# Designing a helical minibinder against ribosomal protein uL13

The target is uL13, a protein of the large ribosomal subunit of Coxiella burnetii. The site spans helices, loops and strands, with nonpolar side chains bordered by lysines and arginines.

Target sequence: MATYMANAKTVSPRWLLVNAEGKTLGRLASRIAAILRGKHKAEFTPHVDAGDFVVVINVDKLKVTGNKTQDKQYHHHSGYPGGLKTINFADLQAKKPQRILELAIKGMLPKGPLGRQLYRKLKIYAGDQHPHQAQQPELIDL

Starting binder, 67 residues: SEERAEIQLIYDVATQNMVELEQEELEEVAAAGGGDAEERMALIRAYHAELFEMMRVKFEEELREAQ

A model of the two together, with the target as the first chain:
């Protein structure tokens, strides 16, 4: 166990800063989920310490992919009379930018307590401000 | 419900973006070349297959709970 203990002593949690402006939902979410799980980049060299915190800013500026995606409509019937509803992604992104990214990332994390623990290390903000300046998060480009 | 429609929309857009991402990653490995390029591409495909399955299961759960 000495080697394992030495590795634990040399690994500390990092705070990472991600600018969501201009990124697409699936791309951003999958890369953030990989960081939280300790898996990085397409080369897939597993990171044995998944302790990184991720701060995401400018989620309100997440890119809407193409006109076809923007115009795609989904219909549902509410349980109430006269309840046919339509939504599109552009409108949803304008109303609930944080929820969109939260759901996508949660879908890529393990179920149960581990997934909840990993999700707690994710901090999502709609604008360009965040309260984690003391942690000096390192800007990365995903 | 409105919640179900929102969940379905998010899932569809996220999966469309991930298909594009997988293709970009495969192209990057192919362009970089090297003796291990085919093995690296197989790892990329396997990783994305795992993500698609995880997302499918999660969003089916979210849809069920949103009823």
């Amino acid at each position: 166990m000495a080697t394992y203990m030495a590795n634990a002593k040399t690994v500390s949690p990092r705070w990472l800063l991600v600018n969501a402006e201009g990124k697409t939902l699936g791309r951003l979410a999958s890369r953030i989920a990989a960081i939280l799980r300790g898996k990085h980049k397409a080369e897939f060299t597993p990171h044995v310490d998944a302790g990184d915190f991720v701060v995401v800013i400018n989620v309100d500026k997440l890119k809407v992919t193409g006109n076809k995606t923007q115009d795609k409509q989904y219909h549902h019937h509410s349980g109430y009379p006269g309840g046919l509803k339509t939504i599109n992604f552009a409108d949803l992104q304008a109303k609930k930018p944080q929820r969109i990214l939260e759901l996508a990332i949660k879908g890529m994390l393990p179920k149960g307590p581990l997934g909840r623990q990993l999700y707690r290390k994710l901090k999502i903000y709609a604008g360009d401000q965040h309260p984690h300046q003391a942690q000096q998060p390192e800007l990365i480009d995903l | 419900s409105e919640e179900r429609a929102e969940i379905q929309l998010i899932y569809d857009v996220a999966t469309q973006n991930m298909v594009e991402l997988e293709q970009e990653e495969l192209e990057e490995v192919a362009a970089a070349g090297g003796g291990d390029a085919e093995e690296r591409m197989a790892l990329i495909r396997a990783y994305h297959a795992e993500l698609f399955e995880m997302m499918r299961v999660k969003f089916e759960e979210e849809l069920r709970e949103a009823q």

The binder's first helix runs from target H76 and I87 past L25 to R27, while its second lies near target L103, M108 and R37. All structures and binding effects described here are model predictions, not experimental findings. Each candidate is made from, and compared with, the best design so far, called the working design.

## The second helix and its surroundings

The first candidate is S1G+A5E+M54Q. Binder S1 grazes target H76, A5 rests on target I87, and M54 lies against target R37, M108 and L109. Predicted binding probably deteriorates, so the starting design stays. Q54 forms hydrogen bonds to the target backbone from G107 to L109, but the binder shifts, and its Q8 and L9 leave target Y74. Lost nonpolar packing may contribute, though no edit is isolated.

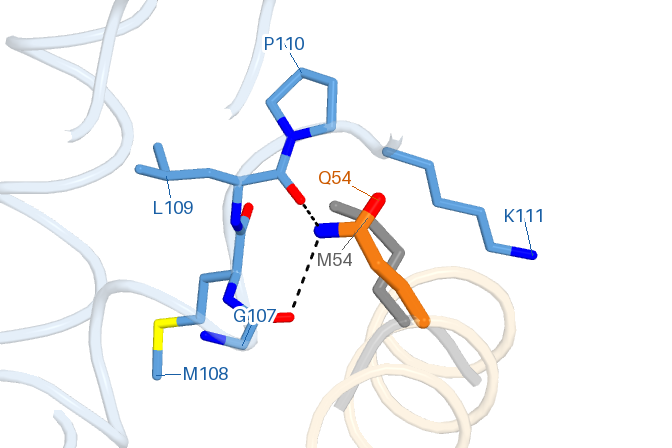
M54Q beside target G107, M108, L109 and P110, with the old binder overlaid on the new pose, the old side chain gray, the new one orange and target residues blue. Dashes in these pictures mark polar contacts in a single prediction; a bond that most other predictions lack is treated as absent in the text.

Y47F removes the hydroxyl from a ring that skims target S30, A34 and K39. Given this edit, the candidate is expected to surpass the working design, and it is carried forward. F47 settles against target A34, suggesting that a wholly nonpolar ring better suits that methyl group.

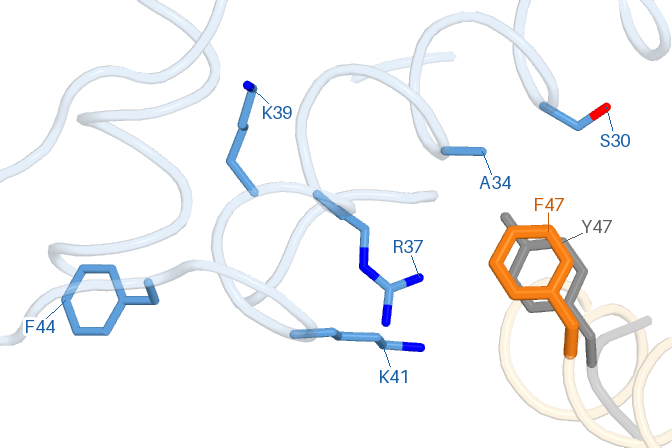
Y47F with target S30, A34, R37 and K39.

E50Q neutralizes a glutamate that forms a salt bridge with target R37. The predicted outcome is a greatly destabilized complex, and the edit is dropped. Q50 holds no lasting contact. Since the two side chains are similar in size, the missing charge is the likely cause.

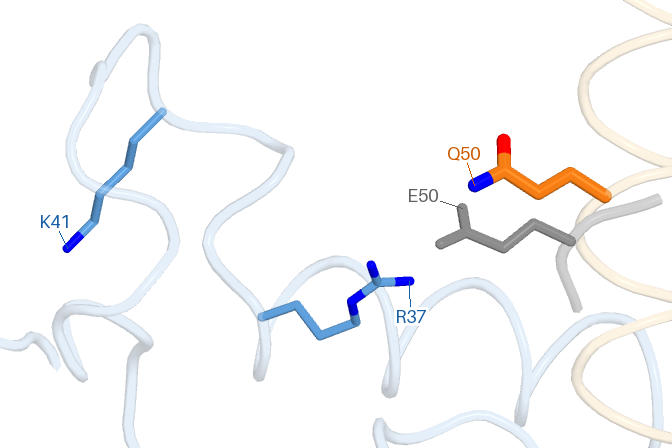
E50Q with target R37 and K41.

## The central face of both helices

In N17E+K58F, the original asparagine touches target T24 and hydrogen-bonds to the backbone of target L25 and G26, while the lysine touches target G107. Predicted binding improves, and both edits join the working design. E17 keeps the old contacts and adds a hydrogen bond to target Q70, and F58 covers target L103, K106 and G107. The extra bond, the broader packing or both could be responsible.

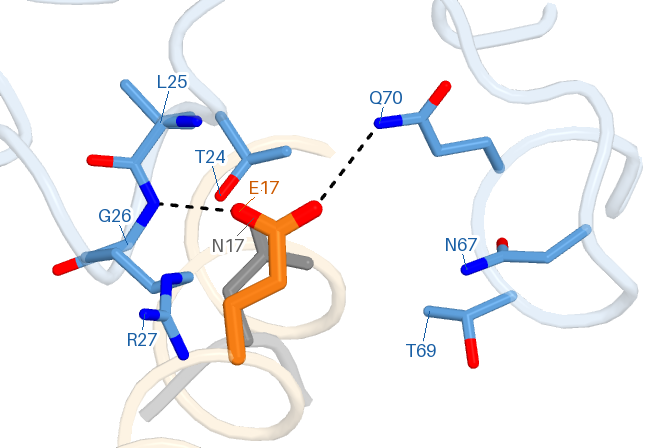
N17E with target T24, L25, G26 and Q70.

Next comes E2T+I10W+Q16L. Binder E2 meets target H76 and K95, I10 nestles among target L92, I100, L103 and A104, and Q16 touches target T69. The candidate is expected to fall far short of the working design and is discarded. It cannot be placed reliably on the target, so its contacts are unknown. Tryptophan may be too bulky for the space around I10, although losing the E2 salt bridge could also matter.

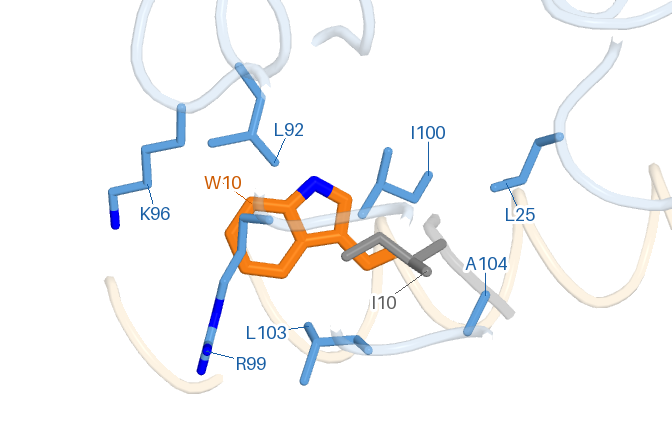
I10W with target L92, I100, L103 and A104.

E39R+L43A+M55E changes two residues without stable target contacts and a methionine lying on target G107 and M108. The modelled complex is about as stable as before, and the edits are not kept. E55 loses the packing but retains a hydrogen bond to target G107, plausibly because that bond joins backbone to backbone.

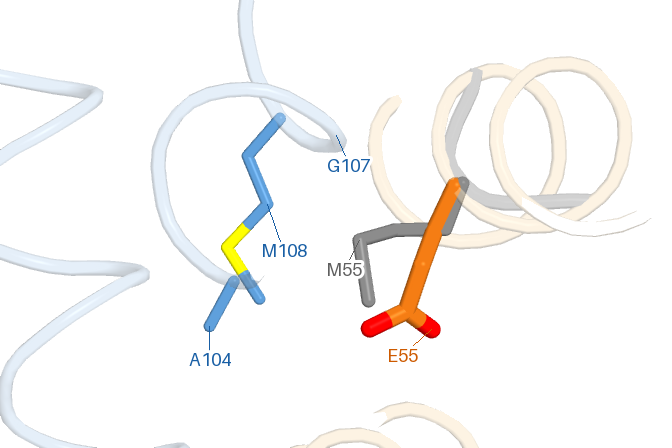
M55E with target A104, G107 and M108.

L51E places a charge where leucine rests on target M108. Predicted binding holds steady, and the working design keeps its leucine. E51 instead touches and hydrogen-bonds to target S30, so a polar interaction may offset the lost nonpolar one.

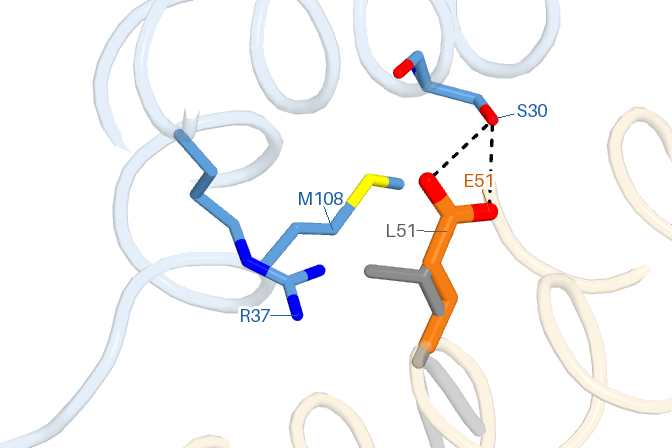
L51E with target S30, R37 and M108.

F59L shrinks a side chain that leans on target L103. Given this edit, the candidate is expected to bind less well, so F59 stays. L59 has no steady partner, and the backbone bond between binder M55 and target G107 disappears. The ring's reach probably helps seat the second helix.

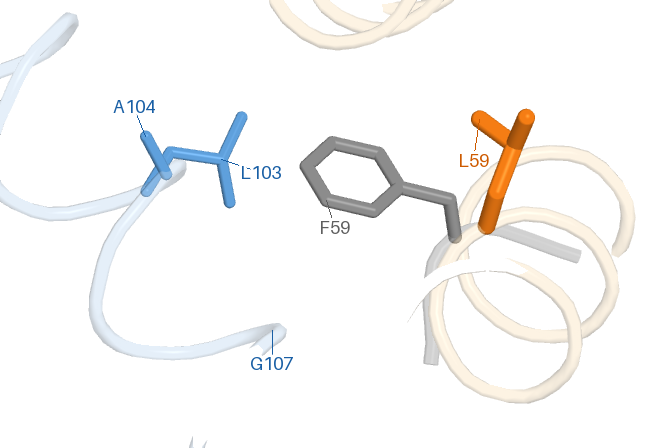
F59L with target L103, A104 and G107.

## The polar rim

D12L replaces an aspartate that pairs with target K72 and both touches and hydrogen-bonds to target Y74. The predicted outcome is essentially unchanged stability, and the edit is not adopted. L12 rests on target Q70, while binder Q8 and R4 gain hydrogen bonds to target Y74 and Y80, respectively, which may compensate.

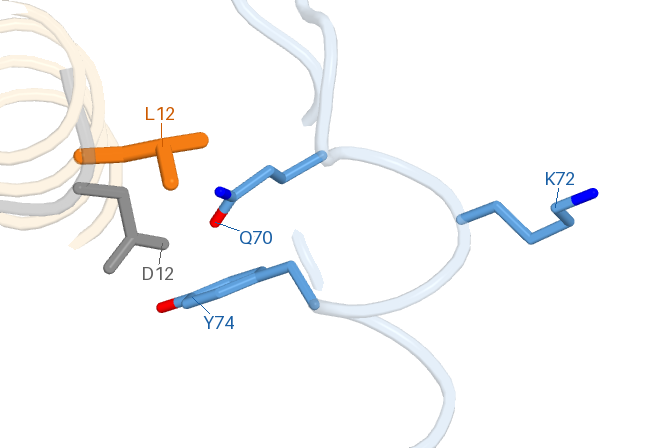
D12L with target Q70, K72 and Y74.

In E17N+F47N+H48F, the outgoing E17 bonds to target Q70 and the L25 and G26 backbone, F47 touches target A34, and H48 has no regular partner. Predicted binding probably deteriorates, and the working design stands. N17 keeps the backbone bonds but loses target Q70, N47 leaves target A34, and binder E50 trades target R37 and K41 for K39. Any of these changes could contribute.

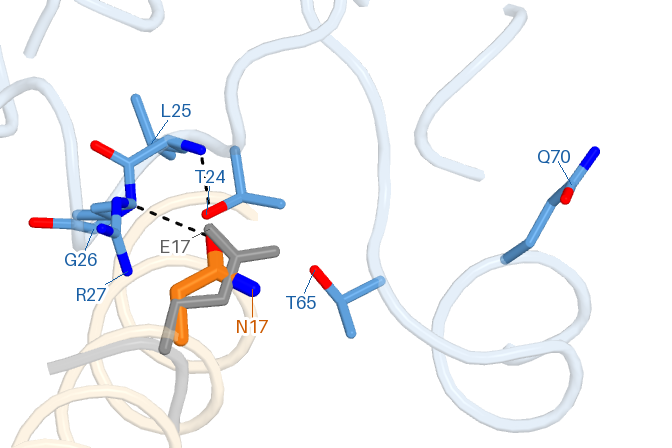
E17N with target T24, L25, G26 and Q70.

L21M+F47N+R56Q alters a leucine against target R27 and R31, the ring on target A34, and an arginine without steady contacts. The candidate is expected to fall short, though with some doubt, and is set aside. M21 preserves the leucine's contacts, while N47 again loses target A34. F47N is a reasonable suspect because the previous candidate shares it, but neither tests it alone.

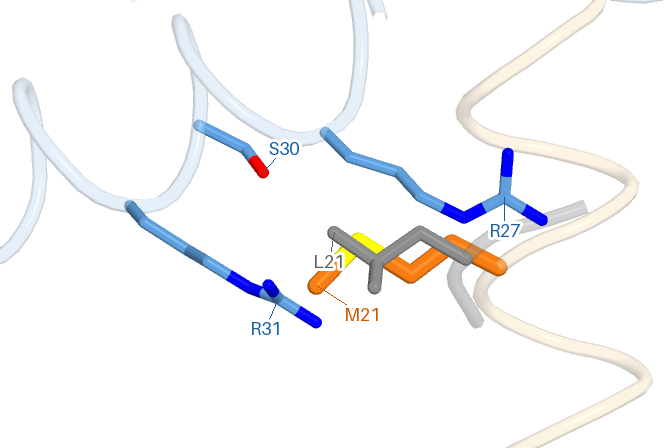
L21M with target R27, S30 and R31.

E39R, now alone, reverses a charge that has no lasting target partner. It leaves the modelled complex about as stable as before and is not retained. R39 also stays unengaged, which likely explains the indifference.

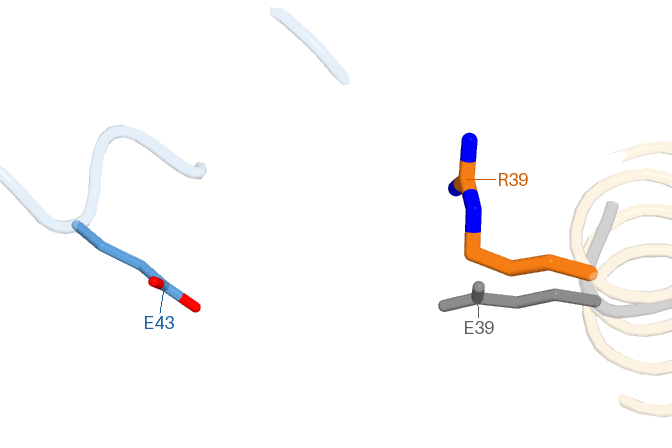
E39R with target E43.

## The nonpolar patch and its flanks

F58H exchanges the ring covering target L103, K106 and G107 for a smaller, more polar one. Predicted binding deteriorates, so F58 remains. H58 still touches target K106 and G107 but loses L103. This single edit suggests that nonpolar contact with that leucine is part of phenylalanine's value.

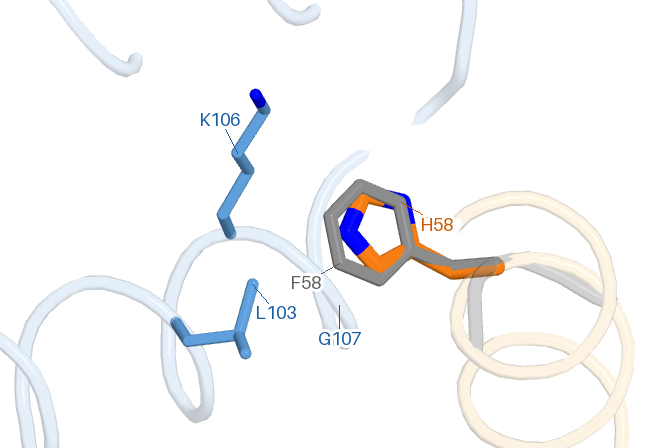
F58H with target L103, K106 and G107.

In A14L+H48F+V57G, the original A14 touches target L25, H48 lacks a stable contact, and V57 only brushes target K111. Given these edits, the candidate is expected to surpass the working design, and all three are carried forward. L14 reaches target L25, A104 and M108, whereas F48 and G57 gain no contacts. Better filling of a nonpolar space is the simplest explanation, though A14L is not tested alone. Elsewhere, binder E3 gains a salt bridge with target R99, and F47 leaves target A34.

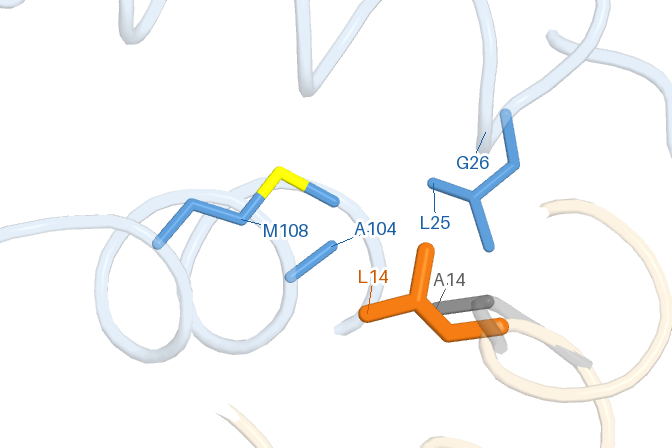
A14L with target L25, G26, A104 and M108.

E3W+A5I+E20S replaces the glutamate paired with target R99, an alanine grazing the target's strands, and a glutamate hydrogen-bonded to target T65. Predicted stability is about the same, and the working design is unchanged. W3 lies on target R99 and L103, I5 meets target Y74, H75, H76 and I87, and S20 disengages. Added packing may simply balance the lost polar bonds.

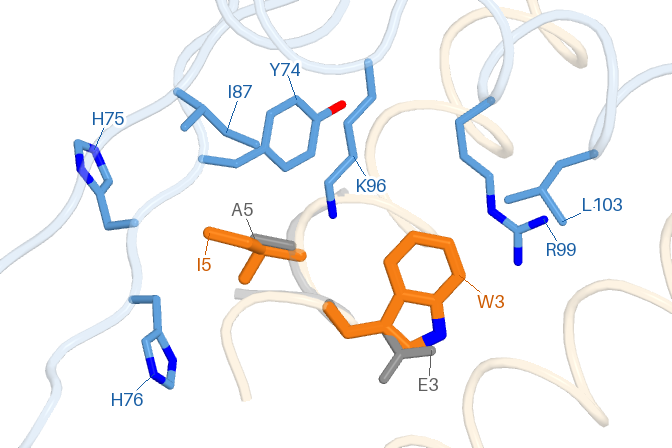
A5I and E3W with target Y74, H75, H76, I87, R99 and L103.

A5T+M18F+L51K edits that same alanine, a methionine on target G26 and M108, and a leucine also on target M108. Predicted binding deteriorates, and the edits are dropped. T5 touches target Y74 and I87, and F18 adds target S30, but K51 leaves target M108. Binder M55 loses its backbone bond to target G107, and binder E24 its salt bridge to target R27. Extra bulk or positive charge near target M108 may disturb the fit.

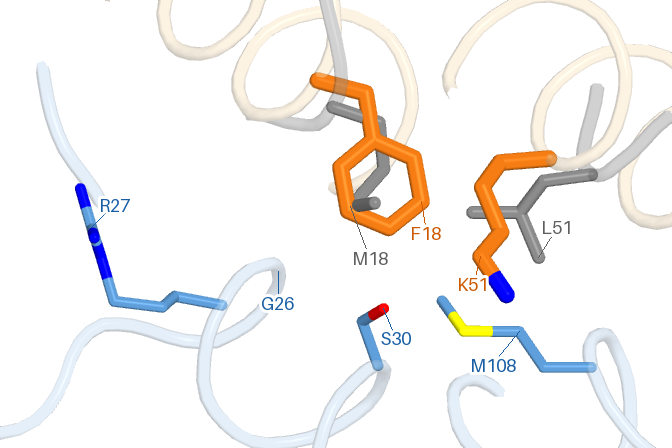
M18F and L51K with target G26, R27, S30 and M108.

## The whole interface

The best design overall is A14L+N17E+Y47F+H48F+V57G+K58F. It is predicted to bind far better than the start, with a confidently modelled interface.

Final sequence: SEERAEIQLIYDVLTQEMVELEQEELEEVAAAGGGDAEERMALIRAFFAELFEMMRGFFEEELREAQ

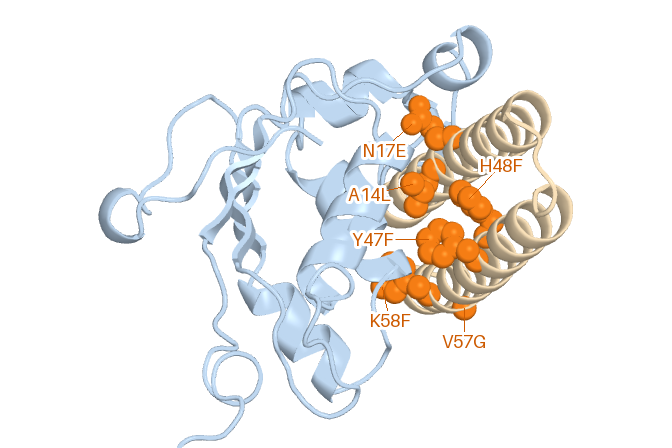
The final complex, with the target pale blue, the binder pale orange and side chains that differ from the start as orange spheres.

The predictions favor a nonpolar center. On the first helix, aliphatic L9 and I10 cover target I87, F89, L92 and I100, while L14 spans target L25, A104 and M108. Binder M18, L51, M54 and M55 surround target M108. Beside target L103, phenylalanine is favored over histidine at binder position 58 and over leucine at 59.

Around this center, the favored design uses acidic side chains. Binder E17 bonds to the target backbone, and E2, E3, E6 and E24 pair with target K95, R99, K96 and R27, respectively. Glutamate is also preferred to glutamine at binder position 50, and phenylalanine to tyrosine at 47, although the final contacts explain neither preference.

Leucine at binder position 12, arginine at 39 and glutamate at 51 or 55 appear tolerated, without predicted gain. The predictions argue against neutralizing E50 or shrinking F58 and F59. More tentatively, because these edits come only in combinations, they discourage tryptophan at 10, asparagine at 47, glutamine at 54, and phenylalanine at 18 together with lysine at 51.